Fitting a nanobody to the strands of a bacterial cupin

A methionine, with its long and flexible side chain, sits among valines and an isoleucine on the surface of our target, a quercetin dioxygenase-like cupin family protein from Bacteroidota. The site around it is mostly strands, edged by polar and charged loops, and the binder is a 112-residue nanobody. All structures and binding changes here are computed by a model, and none is measured.

The target sequence is: MKQSKEFLLHKEIAVETVGNGVTRQIFGYNSQILLAKITFEKGSIGDVHQHPHVQTSYIESGKFEVMINNSKQILEKGDGFFVPGDTDHGVVCLEAGVIIDTFTPAREDFLK

The starting nanobody is: EVQLVESGGGLVQAGGSLRLSCVASGITISNDTMAWYRQPPGNERDWVATIYEDDGFSADSVKGRFTVSRDNAKNTLYLQMNSLEPEDTATYYCWDFDNAIWGQGTLVTVSS

Structure prediction before any mutation:
């Protein structure tokens, strides 16, 4: 697996359930970078976890409490957060919404 | 030292009710975001309900039937489960989002 198509139409991208109340669509990628769209129901949780990939994230819609290590912040539409490699992070969805996650290098575990 | 211990599980007939308890020790959960998850036999762990501050949220599959609450004086999280169905059969786990701690689980079996 080398890279995605150049143009990615949301209606053509598979929606994968990754937890109760949480779905994911994989958008553009190659070995160096991957962008994913994560959709959350109100009250759902992206469990606290870590990975070696550096992550930058953007709140497209909704409202979330985001935890990074020991710090918490409520973020809403238009806000973003940055997660260095190997750093604990998680989210609680306070209002149904969407987070856009970008990873470098690509999350190859998402692609199988 | 730090533990979440679930109890209140058991065998119940369809249509019945159970109240699960999650007692915290070594930490105080009154200001934490807490959740209930369940793992049906042979399946992945699924989100069931979340309490954020004083507000409870439930997954669509249990909305109206399950209610999450807590008693700060007893340092205890509750899940009130009404109108139980065989599909609710699972091991139920307590989760503290703020401390990233799972409980040991309590088994609920709903017979038809």
């Amino acid at each position: 697996m080398k890279q995605s198509k150049e143009f990615l139409l949301h209606k053509e991208i598979a929606v994968e359930t990754v937890g109760n109340g949480v779905t994911r669509q994989i958008f553009g990628y190659n070995s160096q970078i991957l962008l994913a769209k994560i959709t959350f129901e109100k009250g759902s949780i992206g469990d606290v976890h870590q990975h070696p990939h550096v992550q930058t994230s953007y709140i497209e819609s909704g409202k979330f409490e985001v935890m990074i290590n020991n710090s918490k912040q409520i973020l809403e539409k238009g806000d973003g957060f940055f997660v260095p490699g190997d750093t604990d992070h998680g989210v609680v969805c306070l209002e149904a919404g969407v987070i856009i996650d970008t990873f470098t290098p690509a999350r190859e575990d998402f692609l199988k | 030292e730090v533990q979440l211990v679930e109890s209140g599980g058991g065998l119940v007939q369809a249509g019945g009710s159970l109240r699960l308890s999650c007692v915290a020790s070594g930490i105080t959960i009154s200001n934490d975001t807490m959740a209930w998850y369940r793992q049906p036999p042979g399946n992945e762990r699924d989100w069931v309900a979340t309490i954020y501050e004083d507000d409870g949220f439930s997954a669509d599959s249990v909305k109206g039937r399950f209610t999450v609450s807590r008693d700060n004086a007893k340092n205890t999280l509750y899940l009130q489960m009404n109108s139980l169905e065989p599909e609710d059969t699972a091991t139920y786990y307590c989760w503290d989002f703020d401390n990233a701690i799972w409980g040991q689980g309590t088994l609920v079996t709903v017979s038809s």

Numbering runs sequentially along each chain, with no antibody scheme. Each trial makes substitutions in the baseline, the best design so far, and is compared with it.

What does T33W do in the nanobody's CDR1? It is predicted to weaken binding. The original threonine rests against the target's V92, while the tryptophan variant cannot be placed reliably. The large double ring may need more room than this spot offers.

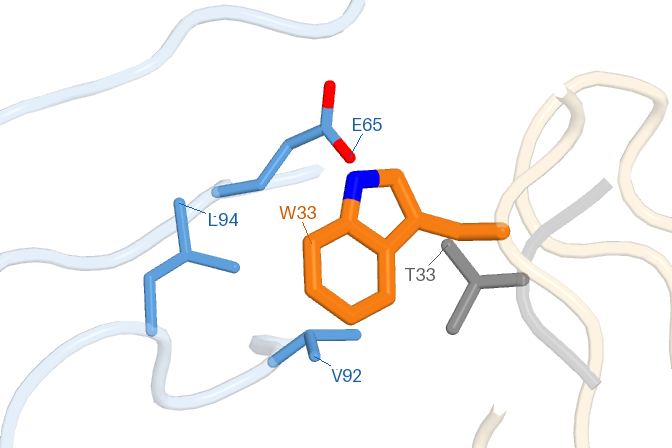
T33W near the target's E65, V92 and L94, with the old side chain gray, the new one orange and target residues blue. These views use one predicted model apiece and draw its polar contacts as dashes; the description keeps to bonds found in a majority of the models.

How about T33I together with F97L in CDR3? The predicted effect is negative. The nanobody's F97 covers a broad hydrophobic patch, made of the target's I45, V48, M67, G90, V91 and V92. Both new side chains are also hydrophobic, but the variant's pose is uncertain, and either could be responsible.

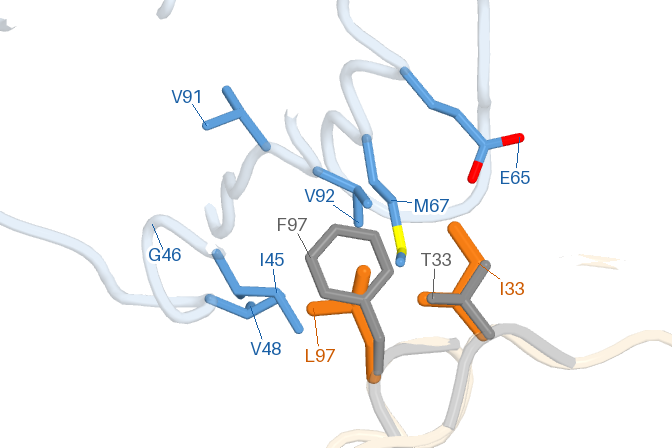
T33I and F97L, laid onto the earlier design's pose, near the target's I45, V48, M67 and V92.

What if F97L comes with D32N? This pair is predicted to bind worse, with no dependable pose. D32, in the nanobody's CDR1, has no steady contact with the target, so the well-connected ring at 97 is the likelier cause.

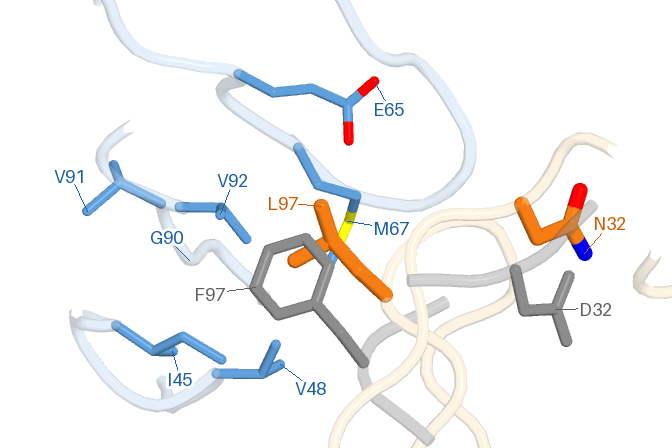
F97L and D32N with the target's I45, V48, M67 and V92.

How do two leucines, T33L and Y52L, fare? They bring a predicted loss. The nanobody's Y52, in CDR2, lies against the target's E65 and L94, and T33 against V92. Both substitutions remove a hydroxyl and change shape, and the unsettled pose leaves their separate effects unknown.

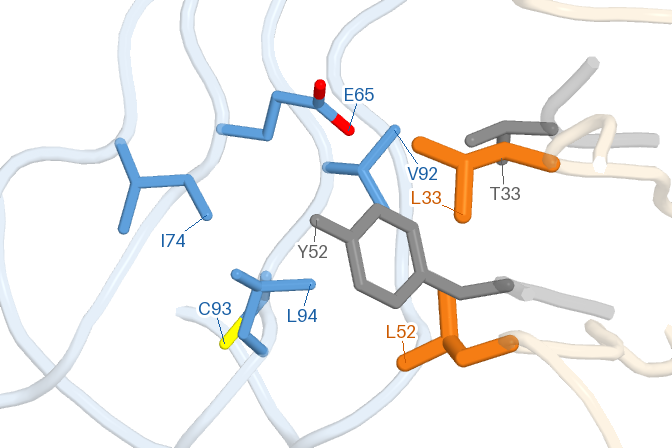
T33L and Y52L near the target's E65, V92 and L94.

Does D32H with F97L change the picture? It too is predicted to weaken binding, and the model cannot position it with confidence. Histidine replaces an aspartate that has no lasting target contact, while the patch again loses its phenylalanine.

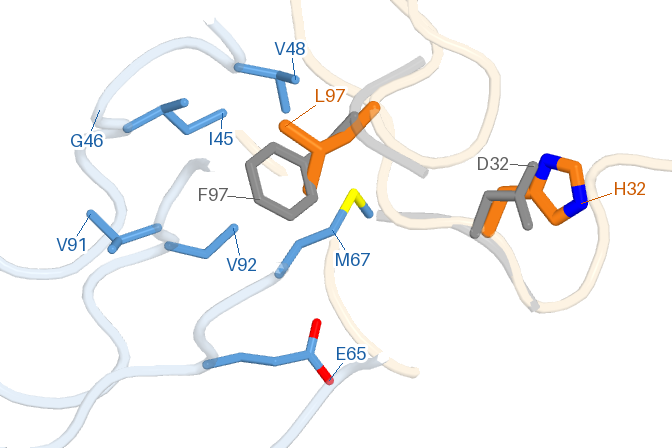
D32H and F97L with the target's I45, V48, M67 and V92.

And N31T with F97L? The predicted effect is negative, and the binding geometry is in doubt. Like its CDR1 neighbor, the nanobody's N31 makes no regular contact with the target, which again points toward position 97.

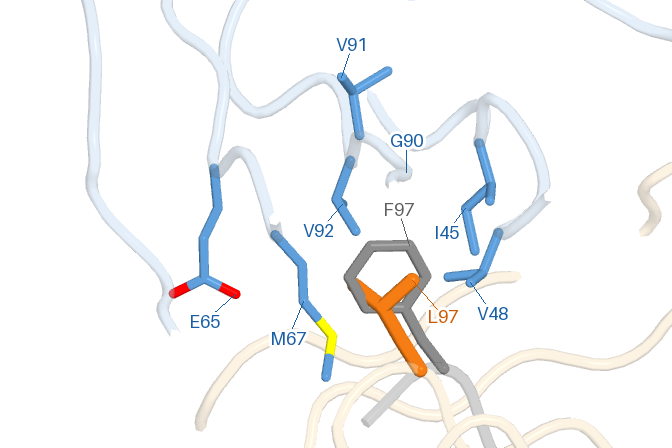
F97L beside the target's I45, V48, M67 and V92.

What does F97L do alone? It is predicted to bind worse, so this substitution could account for the losses in all its pairings. No reliable pose emerges, but a smaller, branched leucine probably cannot span the target's patch from I45 to V92 as a flat ring does. Hydrophobicity alone seems insufficient.

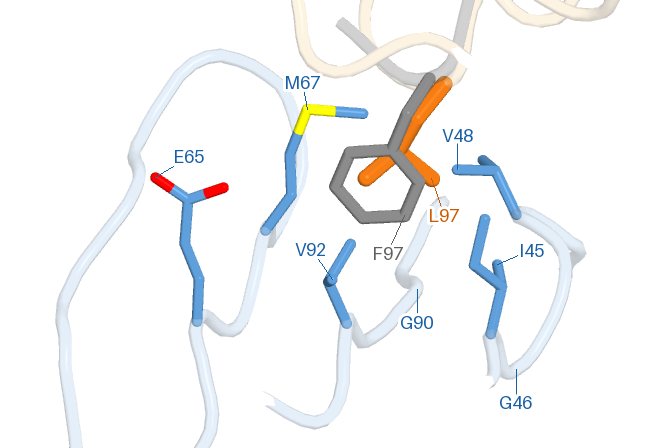
F97L among the target's I45, V48, M67 and V92.

What happens with D98N in CDR3? The result is a predicted loss, with an uncertain pose. The nanobody's D98 forms a salt bridge with the target's K72. Asparagine is about the same size but neutral, which suggests that the charge matters.

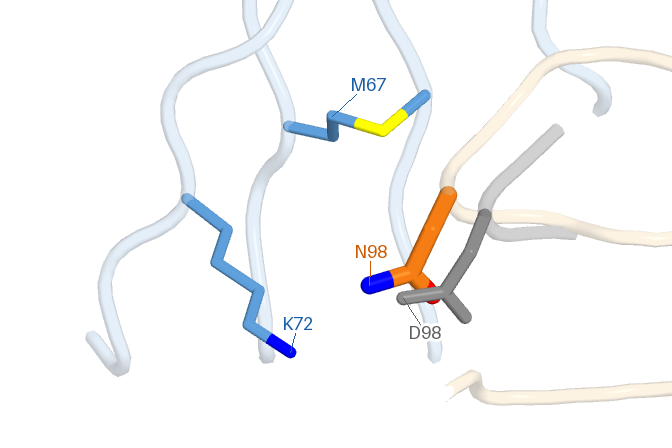
D98N near the target's M67 and K72.

How does CDR3 take F97P with D98G? The pair is predicted to weaken binding, and no convincing placement is found. It removes both the ring on the target's patch and the charge facing its K72. Rigid proline and flexible glycine may also reshape the loop.

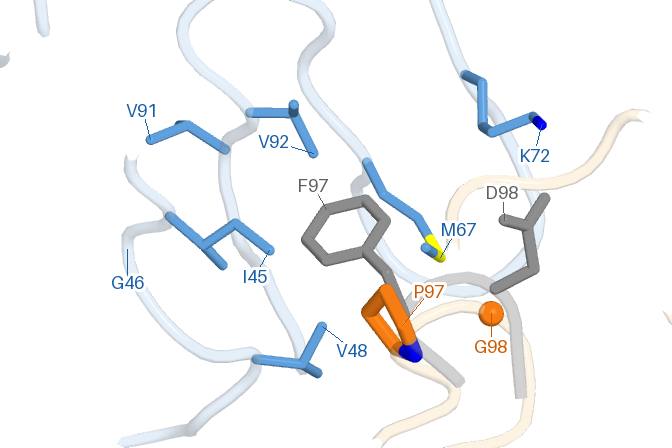
F97P and D98G, laid onto the earlier design's pose, near the target's V48, M67, K72 and V92.

What about T50G and F57S in CDR2? The predicted effect is negative. The nanobody's T50 hydrogen bonds to the backbone of the target's G43, and its F57 lies over the target's K42 and G43. Trimming both plausibly leaves that stretch uncovered, although the variant's pose is too doubtful to tell.

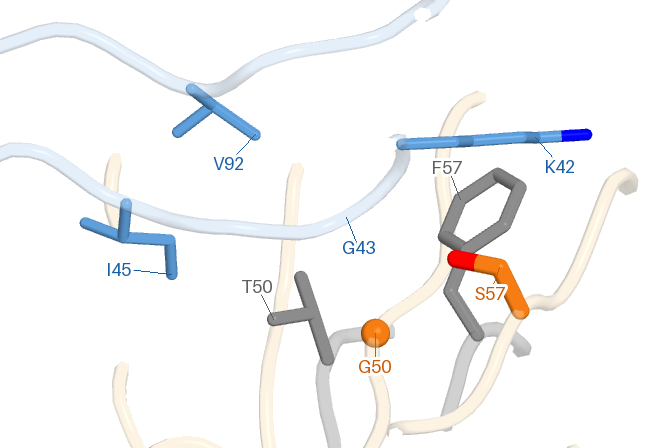
T50G and F57S near the target's K42, G43 and I45.

Where does the conservative T50S land? It is predicted to bind worse. Serine keeps a hydroxyl that could reach the target's G43, but the model settles on no clear pose. Threonine's methyl group may fill space or hold the hydroxyl in position.

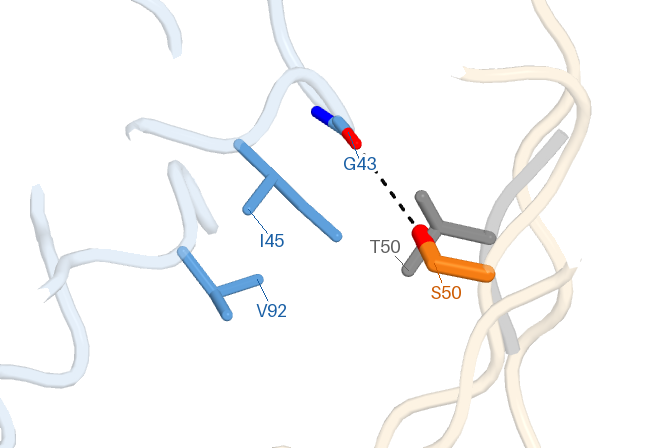
T50S beside the target's G43, I45 and V92.

What comes of W95D with D98W? They give a predicted loss and an unreliable pose. The nanobody's W95, at the base of CDR3, only grazes the target's I45, D47 and V48. The swap puts an acid near that acidic D47 and removes the salt bridge to the target's K72, and either could hurt.

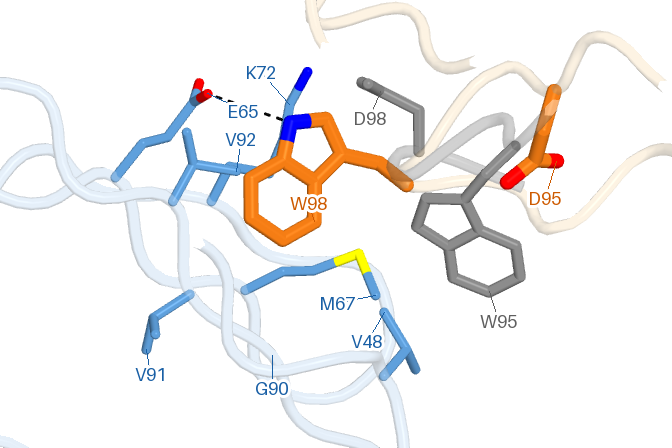
W95D and D98W near the target's V48, M67 and K72.

What does a charge reversal in CDR2, E53K, do? It is predicted to strengthen binding and becomes the baseline. Neither the glutamate nor the lysine touches the target consistently, so the contacts do not explain the result.

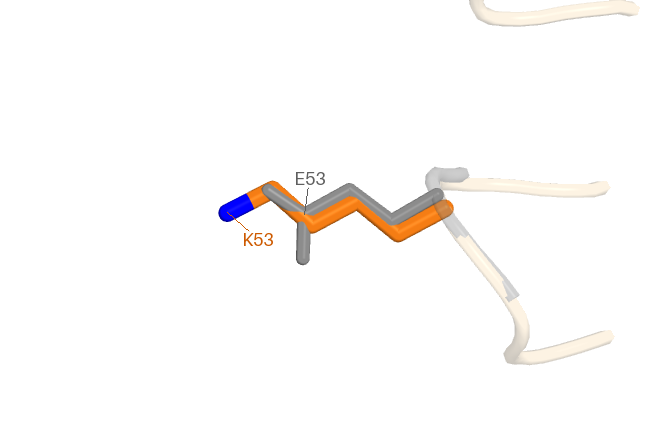
E53K, with no target residue close enough to be drawn.

How does A59Y fare at the far end of CDR2? It brings a predicted gain and joins E53K in the baseline. Alanine only brushes the target's N20 and E41, whereas tyrosine sits against both and against G21, probably filling unused space beside these loops. Elsewhere, the nanobody's D46 picks up the target's G19, and its D98 comes close to the like-charged E65 of the target.

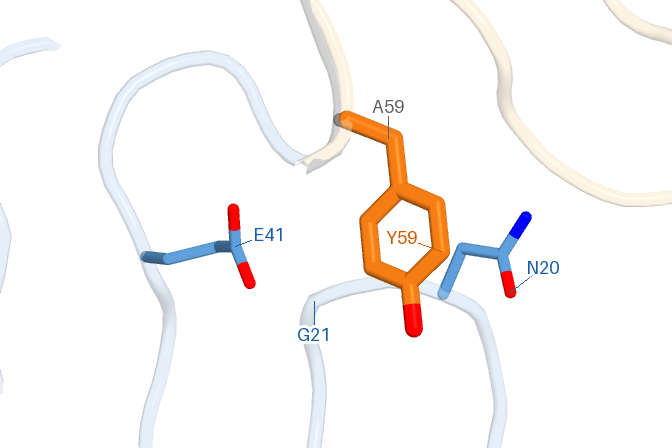
A59Y with the target's N20, G21 and E41.

What is the effect of Y52M? It is predicted to bind far worse, with no trustworthy pose. Methionine is hydrophobic enough for the target's L94, but it lacks tyrosine's flat face and a hydroxyl to offer the target's E65. Leucine, tried here earlier, lacks both too.

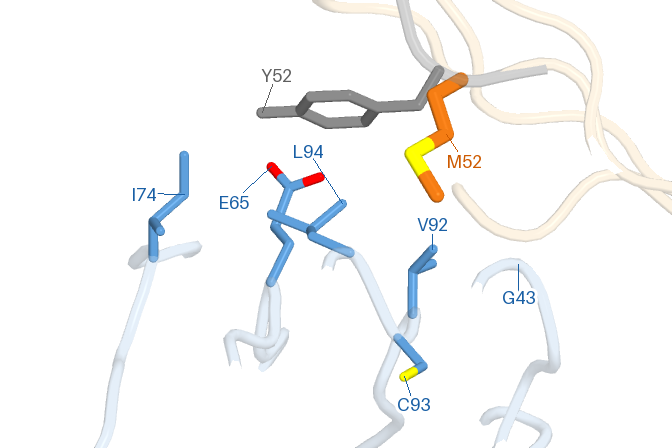
Y52M near the target's E65, V92 and L94.

And Y52E? This is also a large predicted loss, again without a settled pose. Glutamate could repel the target's E65 and is a poor partner for its L94. What all three replacements share, though, is the absence of the tyrosine ring and its hydroxyl.

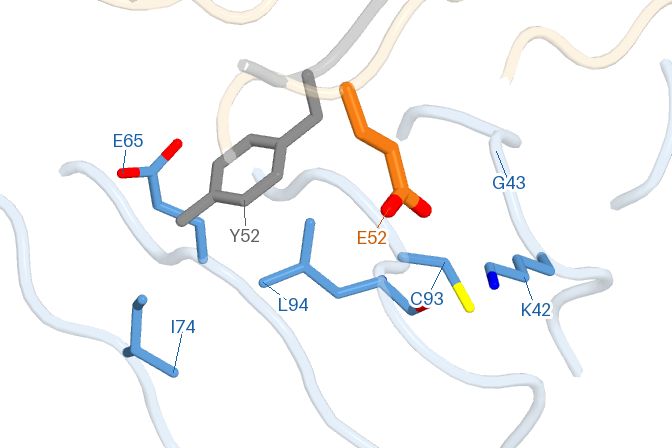
Y52E near the target's E65, I74 and L94.

What happens when Y59S is combined with F97Y? The pair is predicted to bind better and is carried forward as the baseline. The nanobody's S59 trades tyrosine's packing for a hydrogen bond to the target's N20. Its Y97 keeps a ring against the target's I45, V48, M67 and V92, loses contact with G90, and hydrogen bonds to the backbone of V91.

The surroundings shift as well. The nanobody's D60 now touches the target's E41 and makes a backbone hydrogen bond with it, and its D98 is no longer close to the target's E65. The nanobody's D46 loses the target's G19, and its W47 loses a hydrogen bond to the target's G43. The new polar contacts may outweigh these losses, but neither substitution can be credited alone.

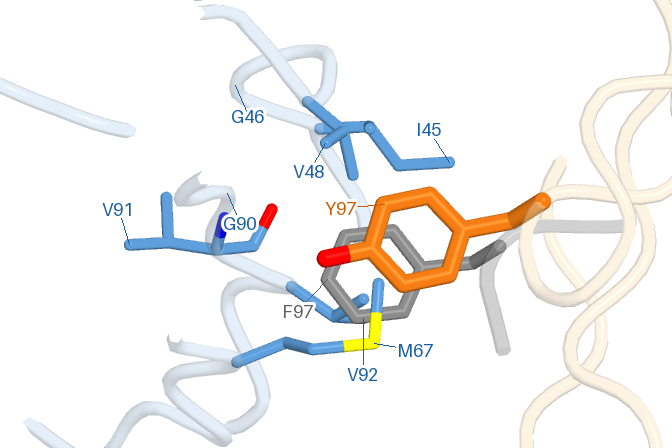
F97Y among the target's I45, V48, M67, V91 and V92.

How does T50S behave on this baseline? It is predicted to weaken binding, so threonine stays. This time the contacts can be compared: serine retains the hydrogen bond to the target's G43 backbone but no longer fits snugly against that residue. The missing methyl group is the likely reason, consistent with the earlier T50S trial.

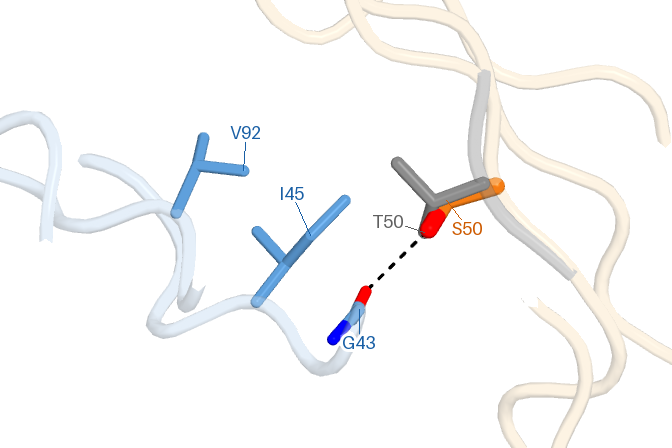
T50S with the target's G43, I45 and V92.

The best design overall carries E53K, A59S and F97Y relative to the start. It is predicted to bind far better than the starting nanobody, and its interface is modelled with confidence.

Its sequence is: EVQLVESGGGLVQAGGSLRLSCVASGITISNDTMAWYRQPPGNERDWVATIYKDDGFSSDSVKGRFTVSRDNAKNTLYLQMNSLEPEDTATYYCWDYDNAIWGQGTLVTVSS

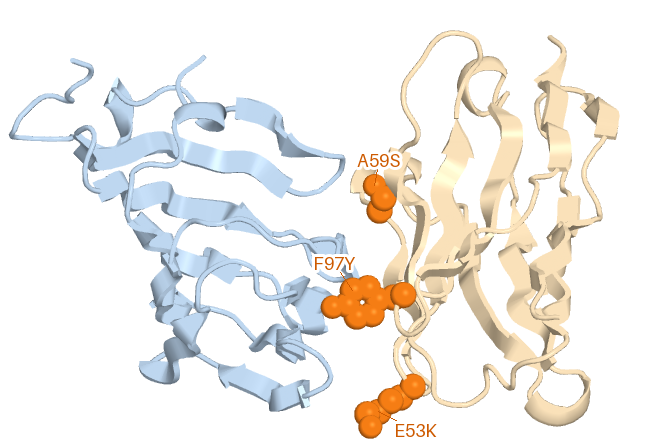
The whole final complex, with the target pale blue, the nanobody pale orange and side chains that differ from the start as orange spheres.

For this target, the predictions favor an aromatic ring at nanobody position 97, spread over the target's I45, V48, M67 and V92, with tyrosine also able to bond to the V91 backbone. They favor tyrosine at 52, which in the final model lies against the target's L94 and hydrogen bonds to its E65, and aspartate at 98 opposite the target's K72. Threonine suits 50, offering both a hydroxyl and a close fit to the target's G43, and the small threonine at 33 is worth keeping beside the target's V92.

Along the target's loops, the nanobody's W47 and F57 supply packing, while its S59 and S61 hydrogen bond to the target's N20. Position 59 appears flexible, since tyrosine there also gives a predicted gain, and lysine is favored at 53 for reasons the contacts leave open. The predictions argue against giving up the rings at 52 and 97, neutralizing 98, shrinking 50 or putting tryptophan at 33.